User: The target is purine nucleoside phosphoramidase from Chlamydiota: MVTIFEKIINKEVSATILYEDDLVIAIKDKFPKAPVHLLIISKKVIESFQEIEKNDLSIVGKMIEVSQKLAKEFKIEKAYRLLTNVGEDAGQSIFHLHFHLLGGRVMSEDVID

The starting antibody Fv is: VH: EVQLQQSGPVLVKPGASVKISCKASGYTFTDYAMHWVRQSNGKSLEWIGRISINSDVTSYKHNFKDKASLTVDKSSSTAYMELHSLTSEDSAVYYCARVYPPYWGQGTTLTVSS VL: QAVVTQESALTTSPGETVTLTCRSSTGAVTEDNYANWVQEKPDHLFTGLIAGTSDRNPGVPARFSGSLIGDKAALTITGAQTEDEAIYFCALFYNDLQVFGGGTKLTVL

The predicted pose of the binder on its target:
């Protein structure tokens, strides 16, 4: 069964696409938790951050580069949170590697909401 | 400018196989999955399946898993559906389609006649 | 298996507003069903109108709009025209599978 991210990558369902190349797609989160809430997604299906292999590091490098570019574009480059969840007990609901880029508000030091 | 051009009508005998083509133009072929649908005599539409162009990952409606095989040729921007073990009940018009934004091919009429 | 249900036929007049509906046997239609609408005219001419519940295809007249109304997806034609006489199909996604409704024949008199 394909994930929602696979459907978005294959243009079968709607999403606000902010960046796309051969390795990465970035979209707005449909249910944002901050004024800026972006998802940076690997086009290759990698189940989670823990499943990244040596041969995948160029994809992750691109995801980092895109995160920085979008932070500047959205004018949050001086204050954002970048995170990824690993496993259901850590809040991962879509088992397809992605980063959350969150910003546009003052955020506390509390890392657990 | 988006166009999906399908191969022409086909007449075959029961038991045969046929391969229907769908040539895409006016967009980046590899960015969009291709879906296949048929319209049988009397109006109903049945979704057959889909293929992801880059990964070749396919999904089929259960009753088409042994009937249809979806493939692509990226170099010619062409999607293919092969239909197997044809019976008169497979006579229909077959369409390729993109879903978002939606564009449909002109259809390919398949007639299976003894 | 999910069943998608549409009105079999509707009649309207030029200038009137008409709404076609699309119901799921599995429960309420939501944004996660990505409702899409296609128009069939004579000689098997299919034109995609709406996808993603409400996103109108480029070139489709503004009188066509898509939405969720109650538990159903809906296609609304505001100010119907005689050329809108056609058969309209909706389709709903259930994960990576699509299911089409039976189609609504719209007559514009």

Where do they meet?

Reply: The site centres on target N10, K11, E12, V13 and S14, where a helix runs into a loop, flanked by the N-terminus and the region around E20. Antibody residues are marked VH or VL and numbered sequentially along each chain; unmarked residues are the target's. All structures and outcomes here are computed predictions for the interface, not measurements. Each trial is compared with the reference, the best design so far.

User: The first trial combines VH R50K and VH I53F. VH R50 forms a salt bridge with E12, while VH I53 grazes N10. What happens?

Reply: The pair is predicted to be strongly deleterious, and no reliable pose emerges. Lysine keeps the charge but may lack the reach and hydrogen-bonding geometry of arginine. The bulky phenylalanine could also be responsible.

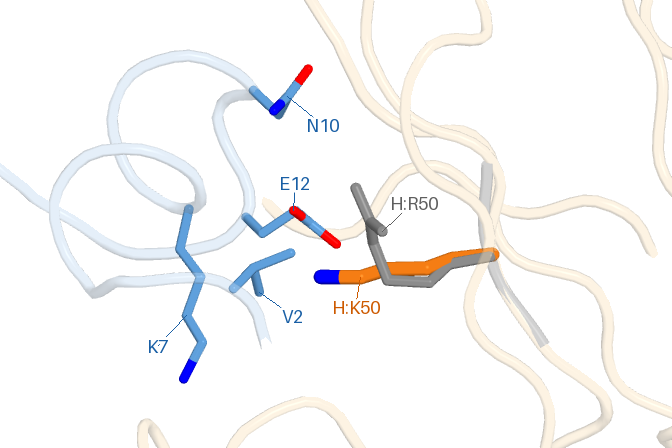
VH R50K laid onto the reference pose near N10 and E12, with the old side chain gray, the new one orange and target residues blue. Only one of the repeated predictions is pictured each time, with dashes for its possible hydrogen bonds; only those that persist from model to model count as bonds in the text.

User: What about VH Y100L with VL F93I? VH Y100 rests against E12, V13 and S14, and VL F93 brushes E12.

Reply: Computed binding goes up, and this becomes the reference. VH L100 still contacts V13 and S14 and adds a backbone-to-backbone hydrogen bond with K11, while VH V99 now meets E12. VL I93 makes only light contact. A smaller hydrophobic side chain may let CDR-H3 settle closer, though either mutation could contribute.

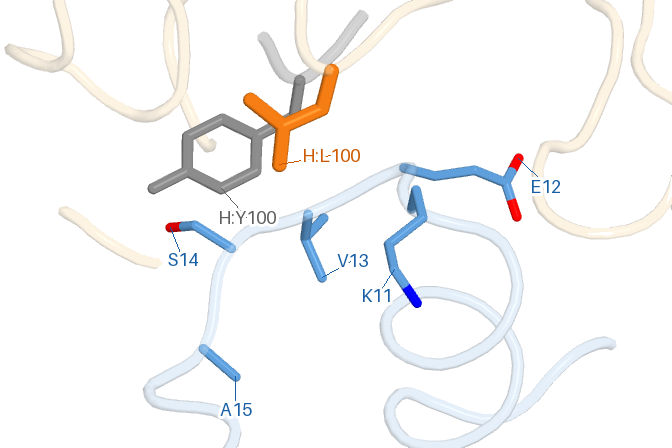
VH Y100L beside K11, E12, V13 and S14.

User: VH Y32 lies against K11, and VH I53 is at the edge of N10. How do VH Y32K and VH I53V fare?

Reply: This variant is predicted to bind worse. The contacts stay much the same, so they offer little explanation, although a lysine beside K11 may bring charge repulsion.

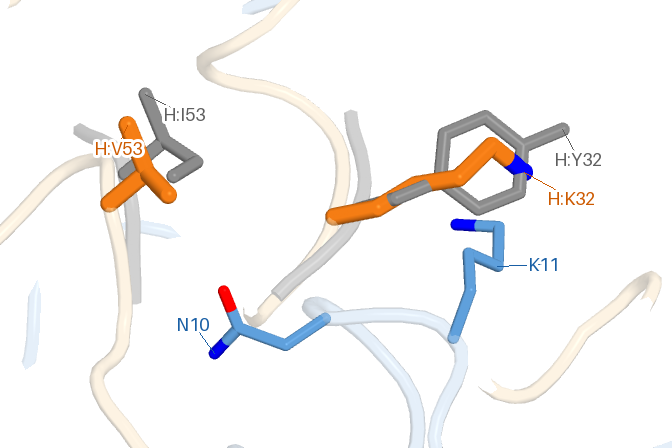
VH Y32K and VH I53V near N10 and K11.

User: And VH Y32R with VL D96R? VH Y32 contacts K11. In the reference, VL D96 touches M1, hydrogen-bonds to the V2 backbone and forms a salt bridge with K7.

Reply: The modelled interaction gets much weaker, with no dependable pose. Both arginines would face target lysines, and one replaces K7's acidic partner, so repulsion is plausible.

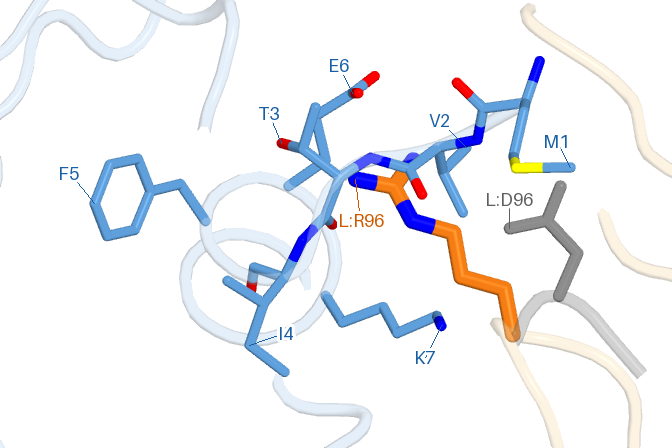
VL D96R laid onto the reference pose near M1, V2 and K7.

User: VH Y32F and VH I53H change the residues beside K11 and N10 again. What is the result?

Reply: They are predicted to weaken binding. VH F32 still meets K11 and VH H53 only skims N10, so the contacts do not show whether the lost hydroxyl or the histidine is the cause.

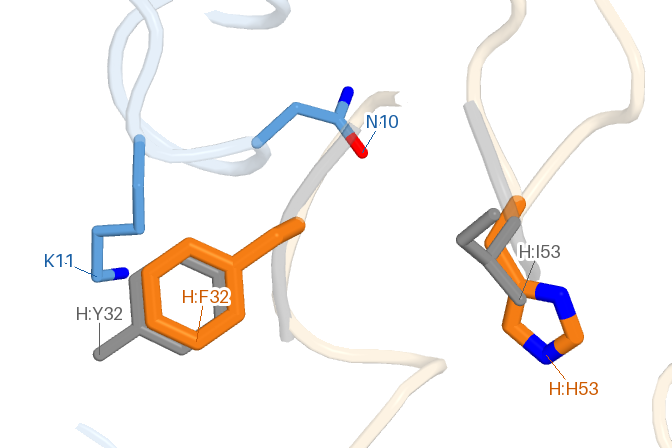
VH Y32F and VH I53H next to N10 and K11.

User: What do VH D31Y and VH Y32I do? VH D31 lightly touches I9, N10 and K11, and VH Y32 leans on K11.

Reply: Together they are predicted to be strongly beneficial, giving a new reference. VH Y31 makes a backbone hydrogen bond to K11 and lies against E20 and D21. VH I32 keeps the K11 contact, while a salt bridge from VL D32 to K30 disappears. Replacing an acid near E20 with a broad, neutral ring probably eases repulsion and adds packing, but the isoleucine's share cannot be separated.

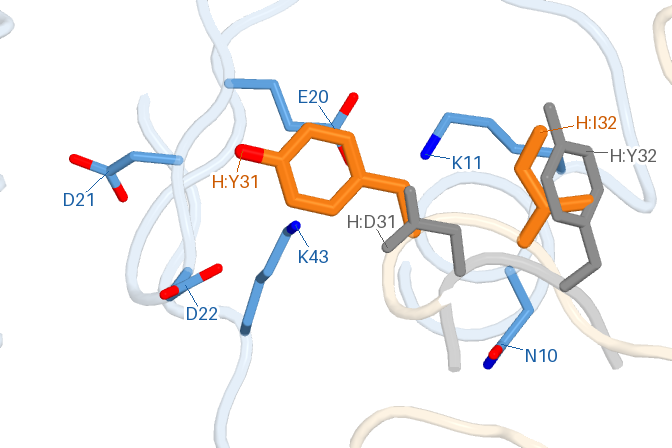
VH D31Y and VH Y32I with K11, E20 and D21.

User: Neither VH D56 nor VH V57 has a lasting target contact. What about VH D56G with VH V57A?

Reply: Computed binding goes down sharply. The new residues make no steady contact either, but VH Y31 leaves K11, E20 and D21 for D22 and K43, and the VL D32 bridge to K30 returns. Trimming CDR-H2 may loosen it and shift the neighbouring loop indirectly.

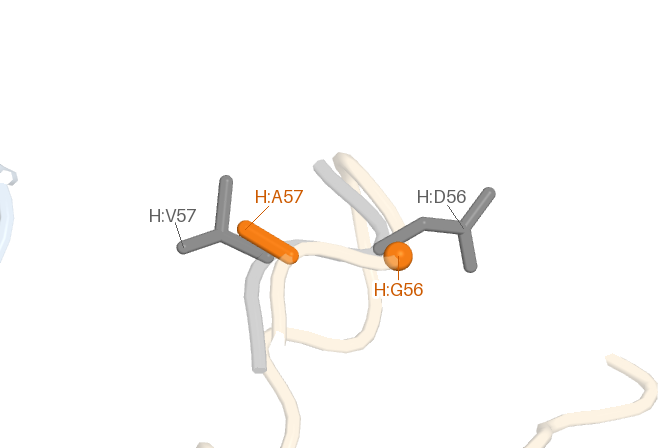
VH D56G and VH V57A, with the reference binder laid onto the new pose and no target residue close enough to draw.

User: Next come VH Y31I and VL Y34N. VH Y31 engages K11, E20 and D21, and VL Y34 covers I4 and V13. How does that go?

Reply: The design is predicted to bind far worse. It docks differently, with VH I31 against Y19, K69, L70 and E73, and VL N34 only brushing S14, A15, T16 and K30. Losing both rings probably removes packing that holds the reference orientation.

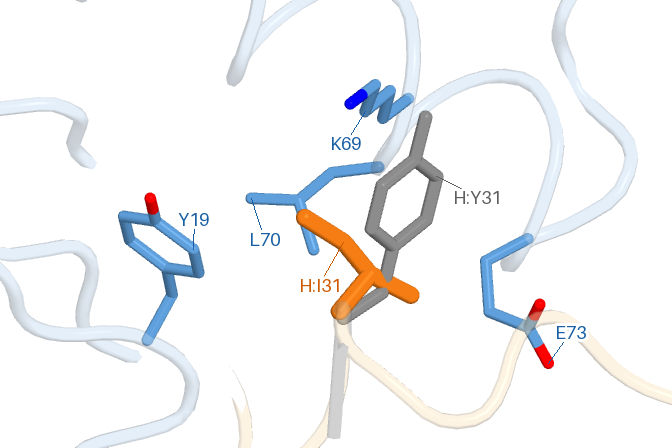
VH Y31I near Y19, K69, L70 and E73, with the reference binder laid onto the new pose.

User: Suppose VH Y31G replaces the tyrosine at E20 and D21, while VH S52D replaces a serine hydrogen-bonded to N10?

Reply: That is predicted to weaken binding greatly. VH D52 keeps the N10 bond, but VH G31 merely grazes I9, N10 and K11, and VH L100 loses a contact it had with E12. The missing ring is a likely cost, and an added acid near E12 may be another.

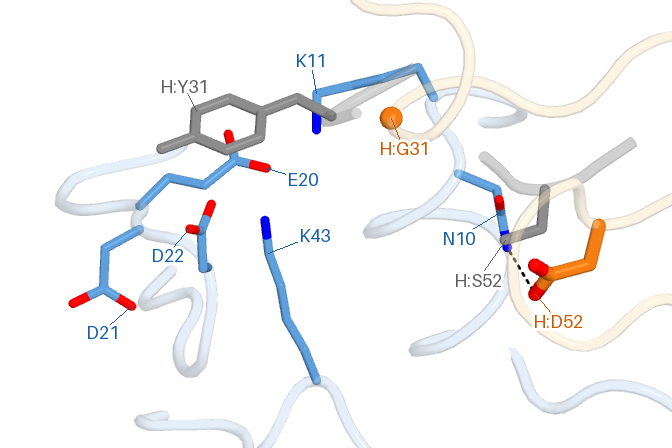
VH Y31G and VH S52D with N10, K11, E20 and D21.

User: VH I32 contacts K11, and VH H35 presses against E12 and hydrogen-bonds to it. What follows from VH I32N and VH H35S?

Reply: The modelled interaction gets far weaker. VH N32 still touches K11, but VH S35 has no stable contact, probably being too short to reach E12. VH Y31 also loses its hold on K11, E20 and D21. VH S52 gains contacts with N10 and E12, and VL D32 bridges to K30, without making up the loss.

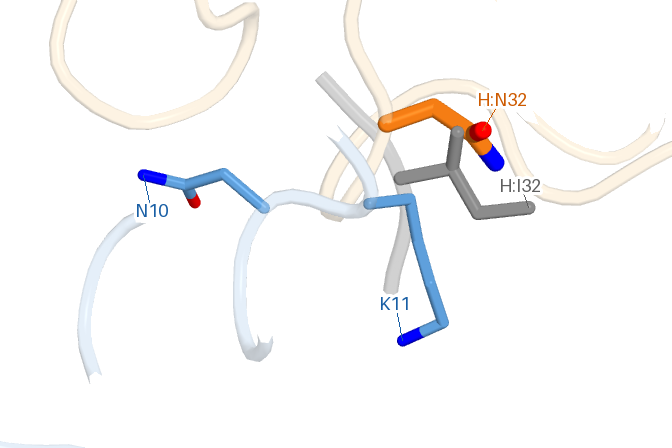
VH I32N near N10 and K11.

User: How about VH Y31N with VL N95Y? VH Y31 meets K11, E20 and D21, whereas VL N95 only skims M1, V2 and K7.

Reply: Computed binding goes down by a large margin. VL Y95 gains packing with M1 and a backbone hydrogen bond to K7, and the VL D32 bridge to K30 reappears. However, VH N31 just brushes I9 and N10, which suggests these gains cannot replace the ring at E20 and D21.

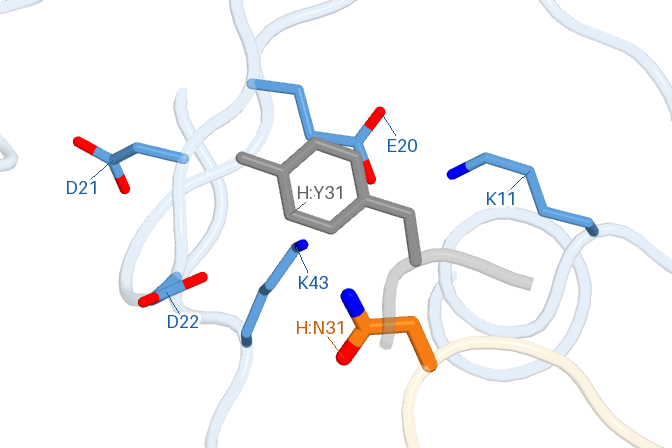
VH Y31N with K11, E20 and D21.

User: VH T30 grazes D22. VH A33 nestles against N10 and E12, with a backbone-to-backbone hydrogen bond to N10. What do VH T30N and VH A33G give?

Reply: They are predicted to be highly deleterious, and the pose is uncertain. Glycine removes a methyl group and frees the backbone, which may unsettle the N10 bond, though the asparagine could matter too.

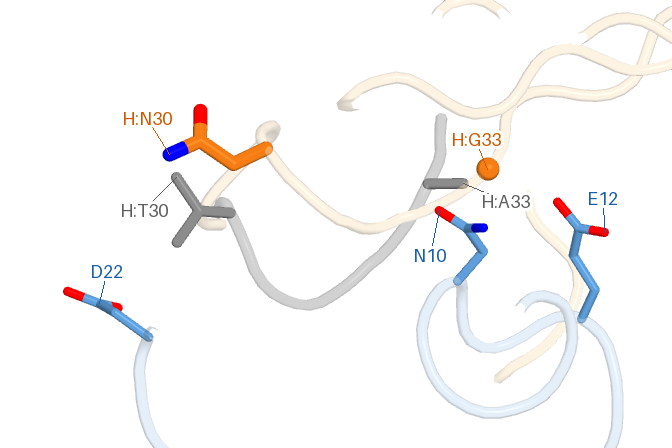
VH A33G and VH T30N near N10, E12 and D22.

User: And VH T30D with VL D55R? VH T30 sits lightly against D22, and VL D55 hydrogen-bonds to S14.

Reply: Much worse binding is predicted, with no trustworthy pose. The aspartate would put like charges together at D22, and arginine cannot accept a hydrogen bond from S14 as a carboxylate can. Either might account for it.

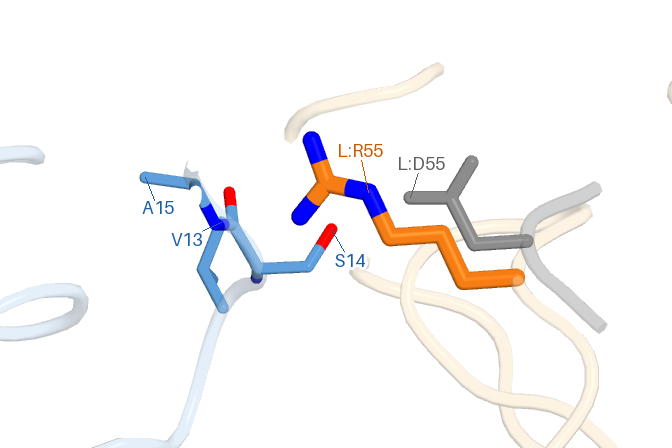
VL D55R laid onto the reference pose beside V13, S14 and A15.

User: VH H35Y and VL Y34L alter the histidine bonded to E12 and the tyrosine over I4 and V13. What is predicted?

Reply: The modelled interaction gets considerably weaker, and no convincing pose is found. Tyrosine may be too large for the space beside E12, while leucine may cover I4 and V13 less well than a flat ring.

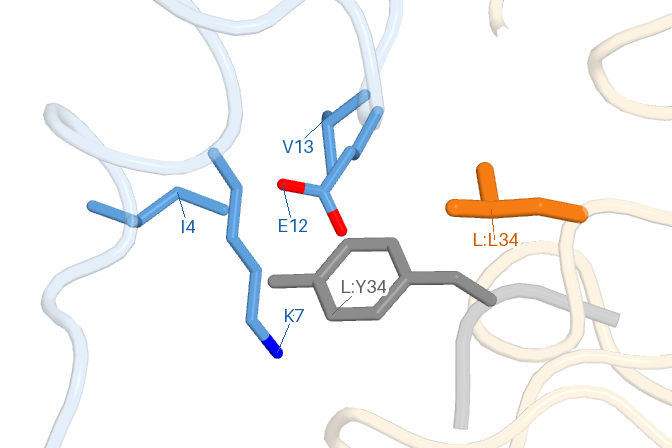
VL Y34L near I4, K7, E12 and V13.

User: What of VH I53D with VL Y34V? VH I53 is marginally in touch with N10, and VL Y34 rests on I4 and V13.

Reply: Computed binding again goes down steeply, without a reliable pose. Valine is hydrophobic but may be too short to span I4 and V13. Charging a formerly nonpolar position could also disturb CDR-H2.

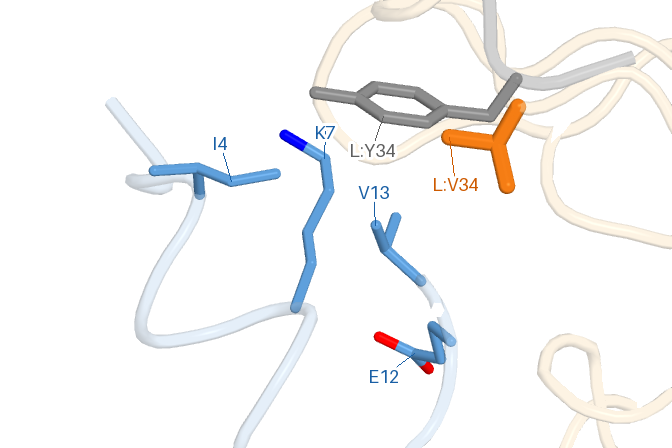
VL Y34V laid onto the reference pose near I4 and V13.

User: How do VH Y31P and VL D96L fare? VH Y31 contacts K11, E20 and D21, and VL D96 now lies against V2.

Reply: The combination is predicted to weaken binding severely, leaving the pose unresolved. Proline removes the ring and constrains a backbone that bonds to K11, while leucine gives up an acid near K7. Both are plausible causes.

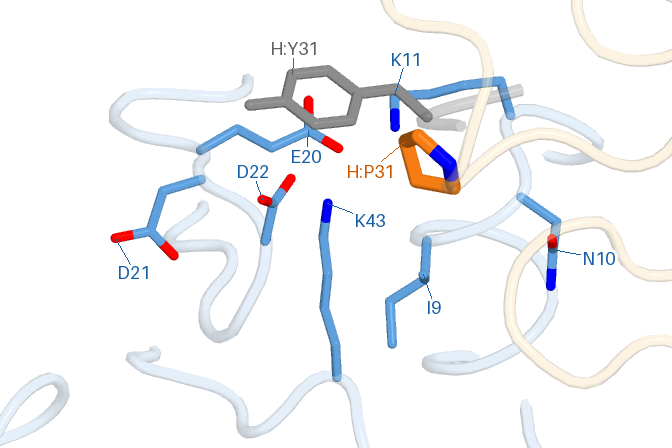
VH Y31P with K11, E20 and D21.

User: Which design comes out best overall?

Reply: The one carrying VH D31Y, VH Y32I, VH Y100L and VL F93I. It has a confidently modelled interface and is predicted to bind far better than the start.

Its sequence is: VH: EVQLQQSGPVLVKPGASVKISCKASGYTFTYIAMHWVRQSNGKSLEWIGRISINSDVTSYKHNFKDKASLTVDKSSSTAYMELHSLTSEDSAVYYCARVLPPYWGQGTTLTVSS VL: QAVVTQESALTTSPGETVTLTCRSSTGAVTEDNYANWVQEKPDHLFTGLIAGTSDRNPGVPARFSGSLIGDKAALTITGAQTEDEAIYFCALIYNDLQVFGGGTKLTVL

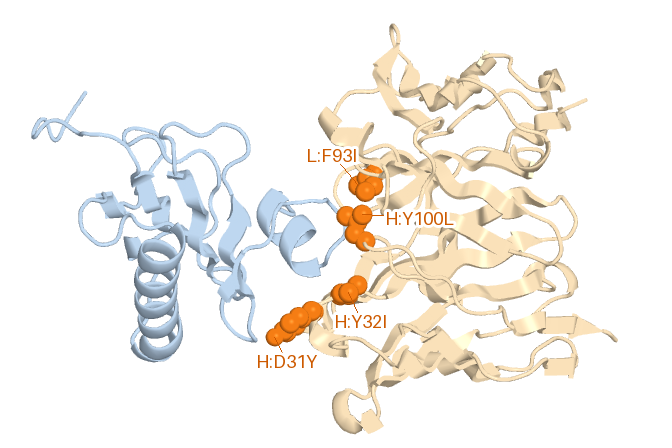
The whole final complex, with the target pale blue, the binder pale orange and the side chains that differ from the start as orange spheres.

User: What does this target want from a binder?

Reply: Mutations come in pairs here, so individual preferences are inferences. The predictions favor surrounding E12 with arginine at VH 50 and histidine at VH 35, and holding N10 with alanine at VH 33 and serine at VH 52. Medium-sized hydrophobic residues suit VH 32 against K11 and VH 100 along K11 to S14, where the backbone also forms a hydrogen bond.

On the flanks, they favor tyrosine at VH 31 over E20 and D21, tyrosine at VL 34 over I4 and V13, and aspartate at VL 55 for S14 and at VL 96 by the N-terminus. They disfavor replacing either tyrosine with something smaller, placing positive charges near K7 or K11, placing acids near E20 to D22, and trimming VH 56 and VH 57, even though those positions make no steady target contact.